Substitutions in a nanobody against lactate dehydrogenase

The target is lactate dehydrogenase from Mucilaginibacter: MKAIAYNIKPFEKEFLAIANHKKHEITLISNNLTTDTAIFAEGKTAAIITVDDEVSADVMEKLAIAGIKYIVTRSSETGHINKEAAGLFGIKLANIPLTSPQHIQSGDDELQEISNQTIRCLDLWQLNKCVGKACVCAKGCRAVVEDEIKETV

The starting nanobody, numbered sequentially along its chain, is: QVQLQESGGGLVQAGGSLRLSCAASGNINGDYLEGWYRQAPGKEREFVAGIYFNGRTIYADSVKGRFTISRDNAKNTVYLQMNSLKPEDTAVYYCAVQYAVTLDSDDDYDYWGQGTQVTVSS

Backbone model:
Amino acid sequence: MKAIAYNIKPFEKEFLAIANHKKHEITLISNNLTTDTAIFAEGKTAAIITVDDEVSADVMEKLAIAGIKYIVTRSSETGHINKEAAGLFGIKLANIPLTSPQHIQSGDDELQEISNQTIRCLDLWQLNKCVGKACVCAKGCRAVVEDEIKETV
Amino acid sequence: QVQLQESGGGLVQAGGSLRLSCAASGNINGDYLEGWYRQAPGKEREFVAGIYFNGRTIYADSVKGRFTISRDNAKNTVYLQMNSLKPEDTAVYYCAVQYAVTLDSDDDYDYWGQGTQVTVSS
Repeated sequence: MKAIAYNIKPFEKEFLAIANHKKHEITLISNNLTTDTAIFAEGKTAAIITVDDEVSADVMEKLAIAGIKYIVTRSSETGHINKEAAGLFGIKLANIPLTSPQHIQSGDDELQEISNQTIRCLDLWQLNKCVGKACVCAKGCRAVVEDEIKETV
Repeated sequence: QVQLQESGGGLVQAGGSLRLSCAASGNINGDYLEGWYRQAPGKEREFVAGIYFNGRTIYADSVKGRFTISRDNAKNTVYLQMNSLKPEDTAVYYCAVQYAVTLDSDDDYDYWGQGTQVTVSS
């Protein structure tokens, strides 16, 4: 799969490379994802972002035009992503639940686990038939949005 | 490896103009964004203007219509023409080249200059 990773710091590159094992064609850029930097997603199928990358409706549209079908955020938070716009453009979403204390012994272990789970999302999406059932993160994001929308007076 | 040297900063009155230059040394190839960021005291660094390897230009909303970015490929130099300057344009201006690189390459993907001060007096 071809992917673009936004907001990658130099020290994060190694962990992502180890997790990927040269499996996916991943392009890196240090810039945040904005309406201005979305052009780097042209020809890519997946975008890898962080909590610092705000994905407004306008950004989501530009990603869809670029050919993006999948977004994974390297965070448990999803408030930076316009989920309604993702649904409108048919873009599937995933987050990274970072709540495995047995796995995280240091900052490096956390970074490696984030990278491992990010690549797992790409693997599942590349298999296509597993994405709807196998990608727990996407359902979690949608469930949160539906609960908030159904909140009434 | 790329090294960046900014010049052209200084003190100017509101409504005035400055032209910043960013001279690059080394090889510049591949997919990249070259441009300018600025940081005012007590604020986060913000994007100002950029030019892609294919010549497409982009601007922050706060500078559209006042600033123009251009590139001289023969000189490996990017220019920021700043017109109709306002006191809120006062900042340190940084030149940057930001590459889109493959994960498995050993290349660095971001290079920054040291900054040049722009001060706009009222």

All structures and binding outcomes here come from prediction, and none has been measured.

Step 1. In the binder's CDR3, Tyr99 grazes target Leu28 and Ile29. Binder Leu103 nestles among target Leu16, Ala17, Asn20, Ile26 and Leu28, and makes a backbone hydrogen bond with Ile26. Does Tyr99Thr with Leu103Glu compromise recognition of the target? Prediction: Yes, recognition is compromised. The variant cannot be placed reliably on the target. A charge in a largely nonpolar patch is a plausible cause, though losing the ring at 99 may also matter.

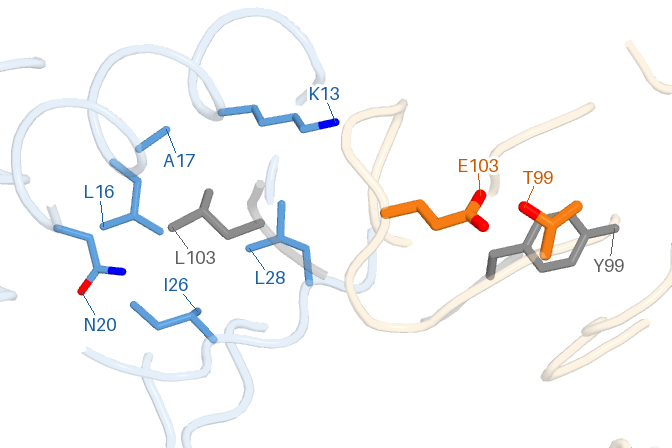
Leu103Glu and Tyr99Thr laid onto the baseline pose near target Leu16, Ile26 and Leu28, with old side chains gray, new ones orange and target residues blue. The close-ups each come from a single predicted structure, whose polar contacts are dashed; the text follows the consensus of the predictions, so the two can differ.

Step 2. The starting design remains the baseline, the best so far. Its Leu103 occupies that same patch, while its Asp104 just reaches target Lys22. If we introduce Leu103Gln and Asp104Gln, should we expect the binder to improve? Prediction: No, expect a decline. Again no dependable binding arrangement emerges. Even an uncharged polar group may suit the patch poorly, although the removal of an acid near Lys22 could contribute.

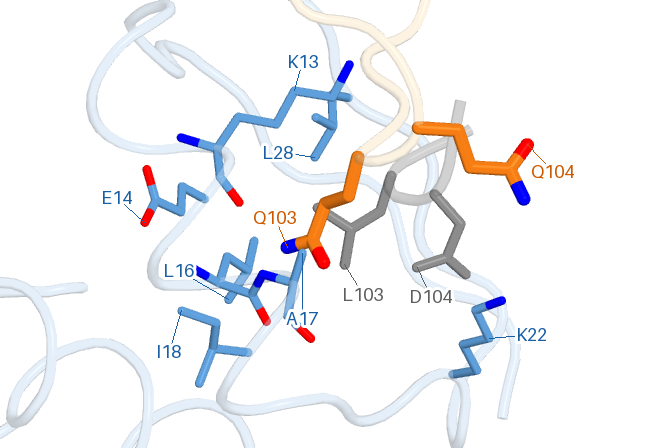
Leu103Gln and Asp104Gln laid onto the baseline pose near target Leu16, Ala17, Lys22 and Leu28.

Step 3. Binder Ala100, also in CDR3, rests against target Phe40, and Leu103 lies between a target helix and strand. Can we order Ala100Trp with Leu103Arg without worrying about losing binding? Prediction: No, binding likely drops. The position of the binder becomes uncertain. Tryptophan may crowd Phe40, and arginine brings length and charge to a nonpolar site, so either could be responsible.

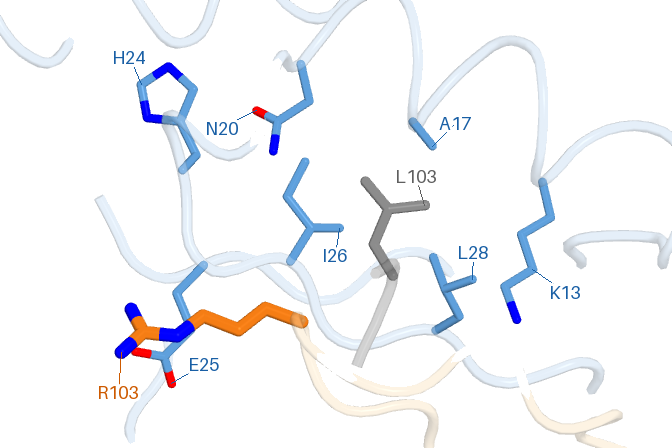
Leu103Arg laid onto the baseline pose near target Ala17, Asn20, Ile26 and Leu28.

Step 4. Binder Asp110, in CDR3, hydrogen-bonds to target Ser30. Does Asp110Glu raise, lower or preserve binding? Prediction: It preserves it. The longer acid only brushes Ser30, which suggests that the hydrogen bond contributes little in this design. The baseline keeps Asp110.

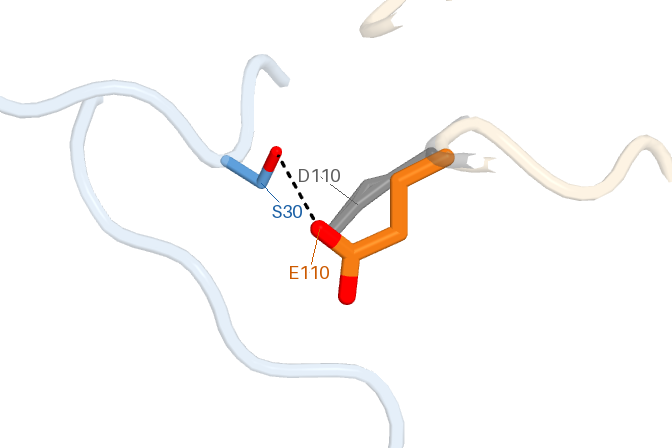
Asp110Glu beside target Ser30.

Step 5. Binder Asp31, in CDR1, lightly touches target Phe40, and binder Arg56, in CDR2, skims target Asp36 and Ile39. Do Asp31Gly and Arg56Trp compromise recognition? Prediction: Yes, recognition suffers. The modelled complex is too uncertain to read contacts from. Glycine may loosen CDR1, while tryptophan removes a positive charge near the acidic Asp36.

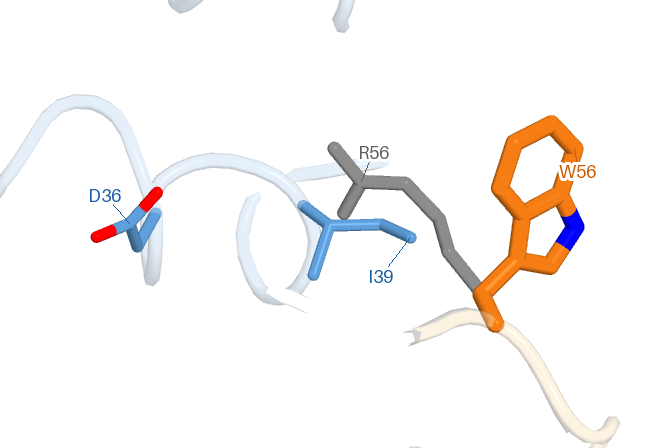
Arg56Trp laid onto the baseline pose beside target Asp36 and Ile39.

Step 6. Binder Tyr52, in CDR2, lies against target Ile39 and Phe40 and hydrogen-bonds to the backbone of Asp36. If we introduce Tyr52Phe, should we expect improvement? Prediction: Yes, a large improvement is expected. Phenylalanine gives up the hydrogen bond but presses against all three target residues. The ring probably fits this helical surface better without a hydroxyl that must shed water and find a partner. This single substitution enters the baseline.

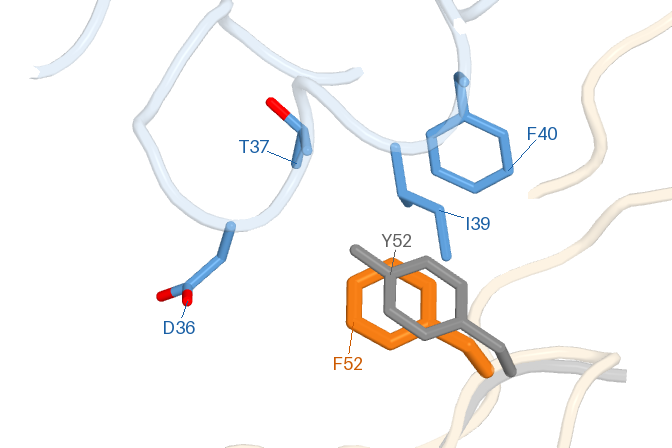
Tyr52Phe against target Asp36, Thr37, Ile39 and Phe40.

Step 7. Binder Tyr99 sits at the edge of target Leu28 and Ile29, and binder Val101 pairs with Leu28 through a backbone hydrogen bond. Can we order Tyr99Val with Val101Trp without risking binding? Prediction: No, binding likely falls. Both positions keep their contacts, but binder Tyr109 loses its packing against target Ile29. A smaller residue at 99 or a bulkier one at 101 may shift the CDR3 loop.

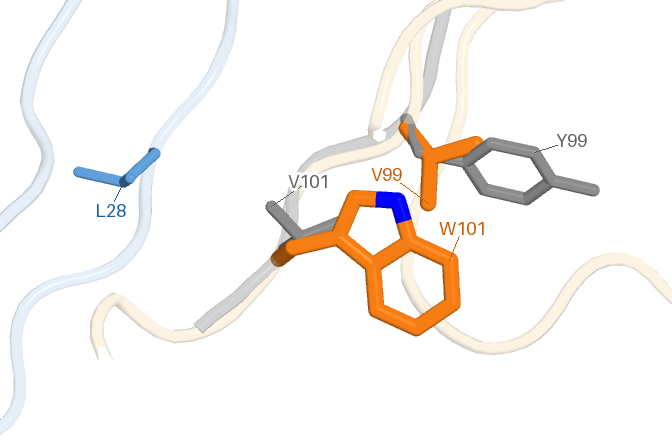
Val101Trp and Tyr99Val near target Leu28.

Step 8. Binder Tyr32, in CDR1, makes only glancing contact with target Phe40, as Tyr99 does with Leu28 and Ile29. Do Tyr32Glu and Tyr99Gly raise, lower or preserve binding? Prediction: They lower it sharply. No trustworthy pose is found. Since these rings touch the target so little, their value may lie in supporting the binder's own loops, though their roles cannot be separated here.

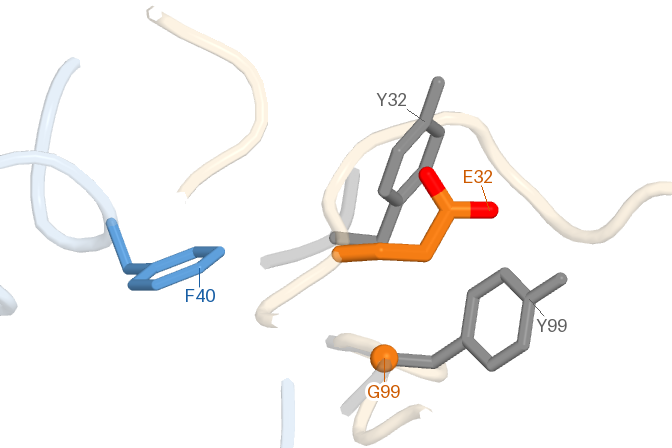
Tyr99Gly and Tyr32Glu near target Phe40.

Step 9. Binder Leu33, in CDR1, brushes target Asn31 and Phe40, while binder Gln98, in CDR3, hydrogen-bonds to that asparagine. Does Leu33Phe with Gln98Leu compromise recognition? Prediction: Yes, recognition weakens. Phe33 adds no firmer contact, and Leu98 merely grazes target Ser30 and Asn31. Losing a hydrogen bond to this polar loop is a likely cost, and the larger ring may be another.

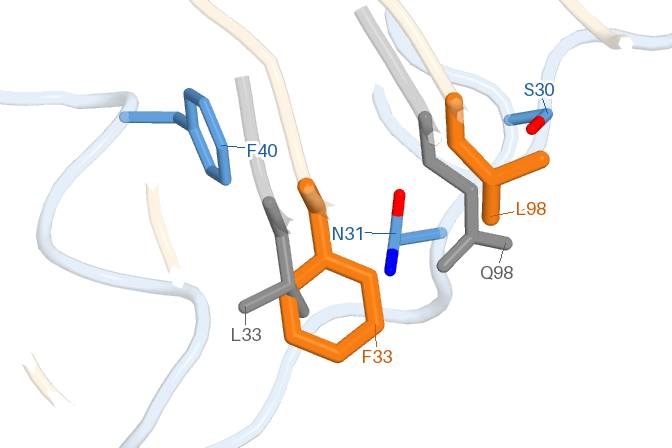
Gln98Leu and Leu33Phe near target Ser30, Asn31 and Phe40.

Step 10. Binder Asp104 lies just within reach of target Lys22, and binder Asp110 hydrogen-bonds to target Ser30. Should we expect Asp104Ala with Asp110Tyr to improve the binder? Prediction: No, expect a steep decline. Ala104 has no consistent contact, and Tyr110 leans on target Pro10 and Ser30 without the hydrogen bond. That bond seemed dispensable in step 4, so the bulky ring or the loss of two acids near a lysine-bearing surface is the more likely explanation.

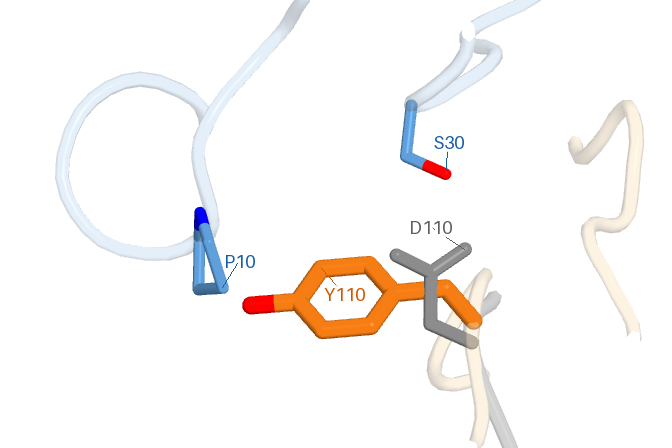
Asp110Tyr beside target Pro10 and Ser30.

Step 11. Binder Tyr99 still grazes target Leu28 and Ile29, and Leu103 still contacts target Leu16, Ala17, Asn20, Ile26 and Leu28. Can we order Tyr99Phe with Leu103Val without worrying about binding? Prediction: Yes, binding should improve. Phe99 keeps the same light contacts. Val103 lets go of the polar Asn20 but retains the nonpolar partners and the backbone bond to Ile26. Unlike earlier substitutions at these sites, these preserve a ring at 99 and a nonpolar group at 103. That may explain why they are tolerated, but neither can be credited alone. Both join the baseline.

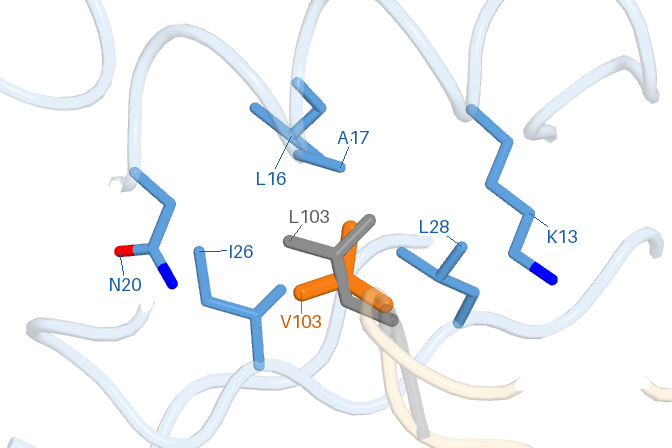
Leu103Val among target Leu16, Ala17, Asn20, Ile26 and Leu28.

Step 12. In the current baseline, binder Asp31 and Leu33 both rest against target Phe40. Do Asp31Asn and Leu33Phe raise, lower or preserve binding? Prediction: They lower it. Neither new residue holds on to Phe40, and Phe33 only skims target Asn31. Binder Phe53 also loses its packing with target Ile39, although binder Tyr109 gains contact with target Pro10. The fit around the helix carrying Phe40 seems to be disturbed.

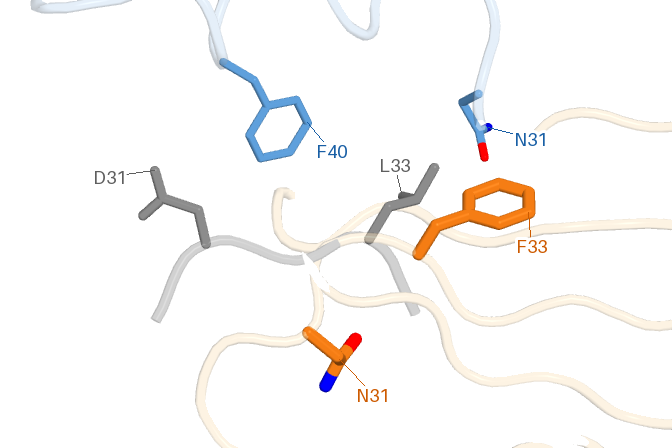
Leu33Phe and Asp31Asn near target Asn31 and Phe40.

Step 13. Binder Val101 makes its backbone bond to target Leu28, and binder Asp106, in CDR3, lightly touches target Lys13. Do Val101Ala and Asp106Gly compromise recognition? Prediction: No, recognition is essentially unaffected. Both contacts persist, and the backbone of binder Asp107 gains a hydrogen bond to Lys13. A bond between backbones needs no particular side chain, which may be why alanine serves at 101. The baseline is unchanged.

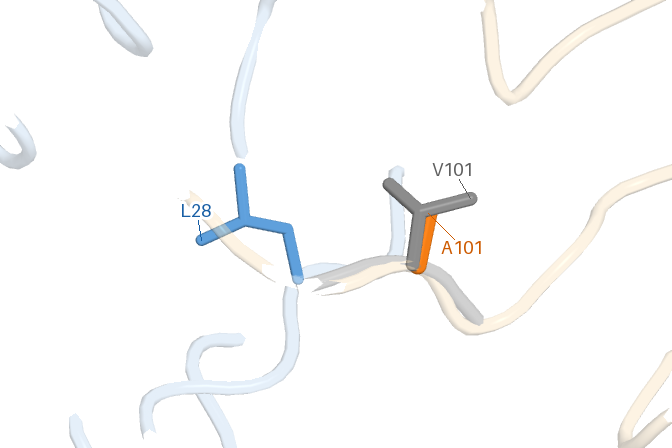
Val101Ala beside target Leu28.

Step 14. Binder Gln98 both touches and hydrogen-bonds to target Asn31, while Asp106 remains at the fringe of target Lys13. If we introduce Gln98Glu and Asp106Ser, should we expect improvement? Prediction: No, expect a large decline. The contacts at both positions are retained and do not explain the result. Since position 106 accepts glycine in step 13, suspicion falls on a partly buried charge at 98, but this remains an inference.

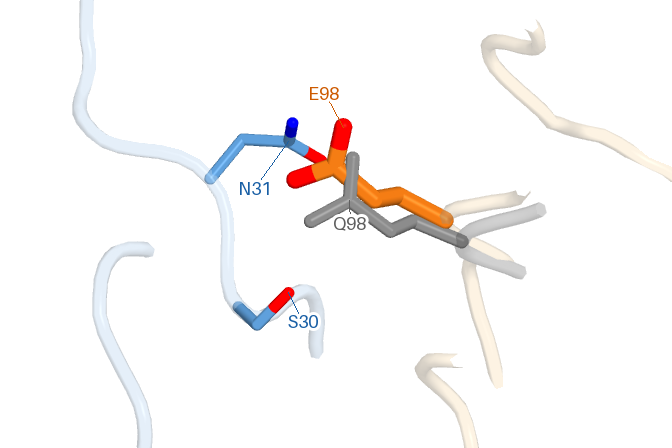
Gln98Glu beside target Ser30 and Asn31.

Step 15. Binder Tyr109, in CDR3, hydrogen-bonds to the backbone of target Ile8 and Lys9 and lies against Ile8, Ile29 and Ser30. Binder Asp110 bonds to Ser30. Can we order Tyr109Leu with Asp110Glu without fear of losing binding? Prediction: Yes, binding should improve greatly. Leu109 gives up the hydrogen bonds and settles against target Ile8, Leu28 and Ile29. Glu110 bonds to Ser30, and the backbone of binder Asp107 bonds to target Lys13. Asp110Glu alone was neutral on an earlier baseline, so a better nonpolar fit at 109 is the likelier source of the gain, though the two may cooperate. Both are carried forward.

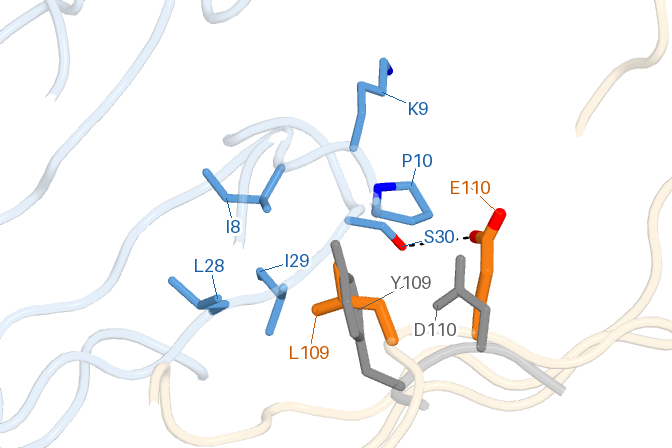
Tyr109Leu and Asp110Glu near target Ile8, Lys9, Leu28, Ile29 and Ser30.

Step 16. Binder Val101 pairs with the backbone of target Leu28, and binder Leu109 contacts target Ile8, Leu28 and Ile29. Do Val101Arg and Leu109Phe raise, lower or preserve binding? Prediction: They preserve it. Arg101 keeps the backbone bond. Phe109 extends its reach to target Pro10, Lys13 and Ser30, and binder Glu110 sits more closely against Ser30. The wider contact brings no net gain, perhaps because leucine already covers the important surface. The baseline stands.

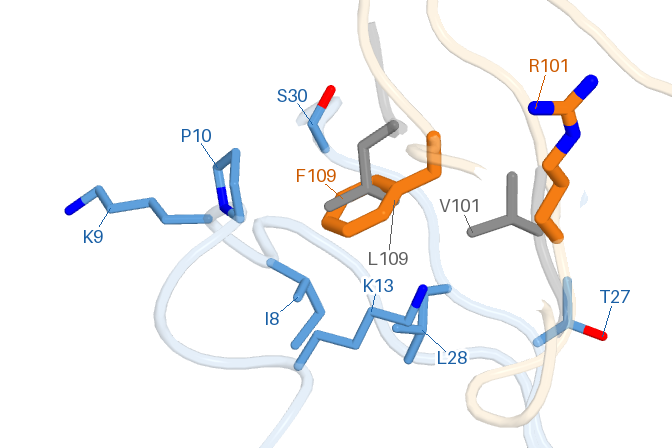
Leu109Phe and Val101Arg near target Ile8, Pro10, Lys13, Leu28 and Ser30.

The best design overall comes from step 15 and carries Tyr52Phe, Tyr99Phe, Leu103Val, Tyr109Leu and Asp110Glu. It is predicted to bind far better than the start, with a confidently modelled interface.

Its sequence is: QVQLQESGGGLVQAGGSLRLSCAASGNINGDYLEGWYRQAPGKEREFVAGIFFNGRTIYADSVKGRFTISRDNAKNTVYLQMNSLKPEDTAVYYCAVQFAVTVDSDDDLEYWGQGTQVTVSS

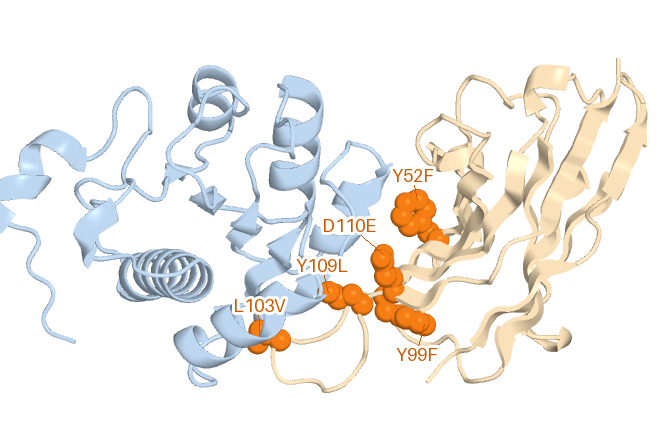
The final complex, with the target pale blue, the binder pale orange and side chains that differ from the start as orange spheres.

The predictions favor nonpolar side chains at three sites on this target. Binder position 52 prefers phenylalanine to tyrosine against the helix bearing target Asp36, Ile39 and Phe40. Position 103 suits valine or leucine against target Leu16, Ala17, Ile26 and Leu28. Position 109 suits leucine or phenylalanine against target Ile8, Leu28 and Ile29.

Around these sites, the predictions favor keeping the backbone bonds from binder 101 and 103 to the target strand, a neutral Gln98 facing target Asn31, and an acid at 110 facing target Ser30. Binder Asp31, Leu33 and Ala100 cover target Phe40, and binder Arg56 forms a salt bridge with target Asp36 in the final model. A ring at 99 appears useful despite its slight contact, while 101 tolerates both alanine and arginine.

The changes to avoid are polar or charged residues at 103, small residues at 99, leucine or glutamate at 98, and added rings at 33, 100 or 110. Each of these cautions rests on paired substitutions, so they are less certain than the predicted benefit of Tyr52Phe.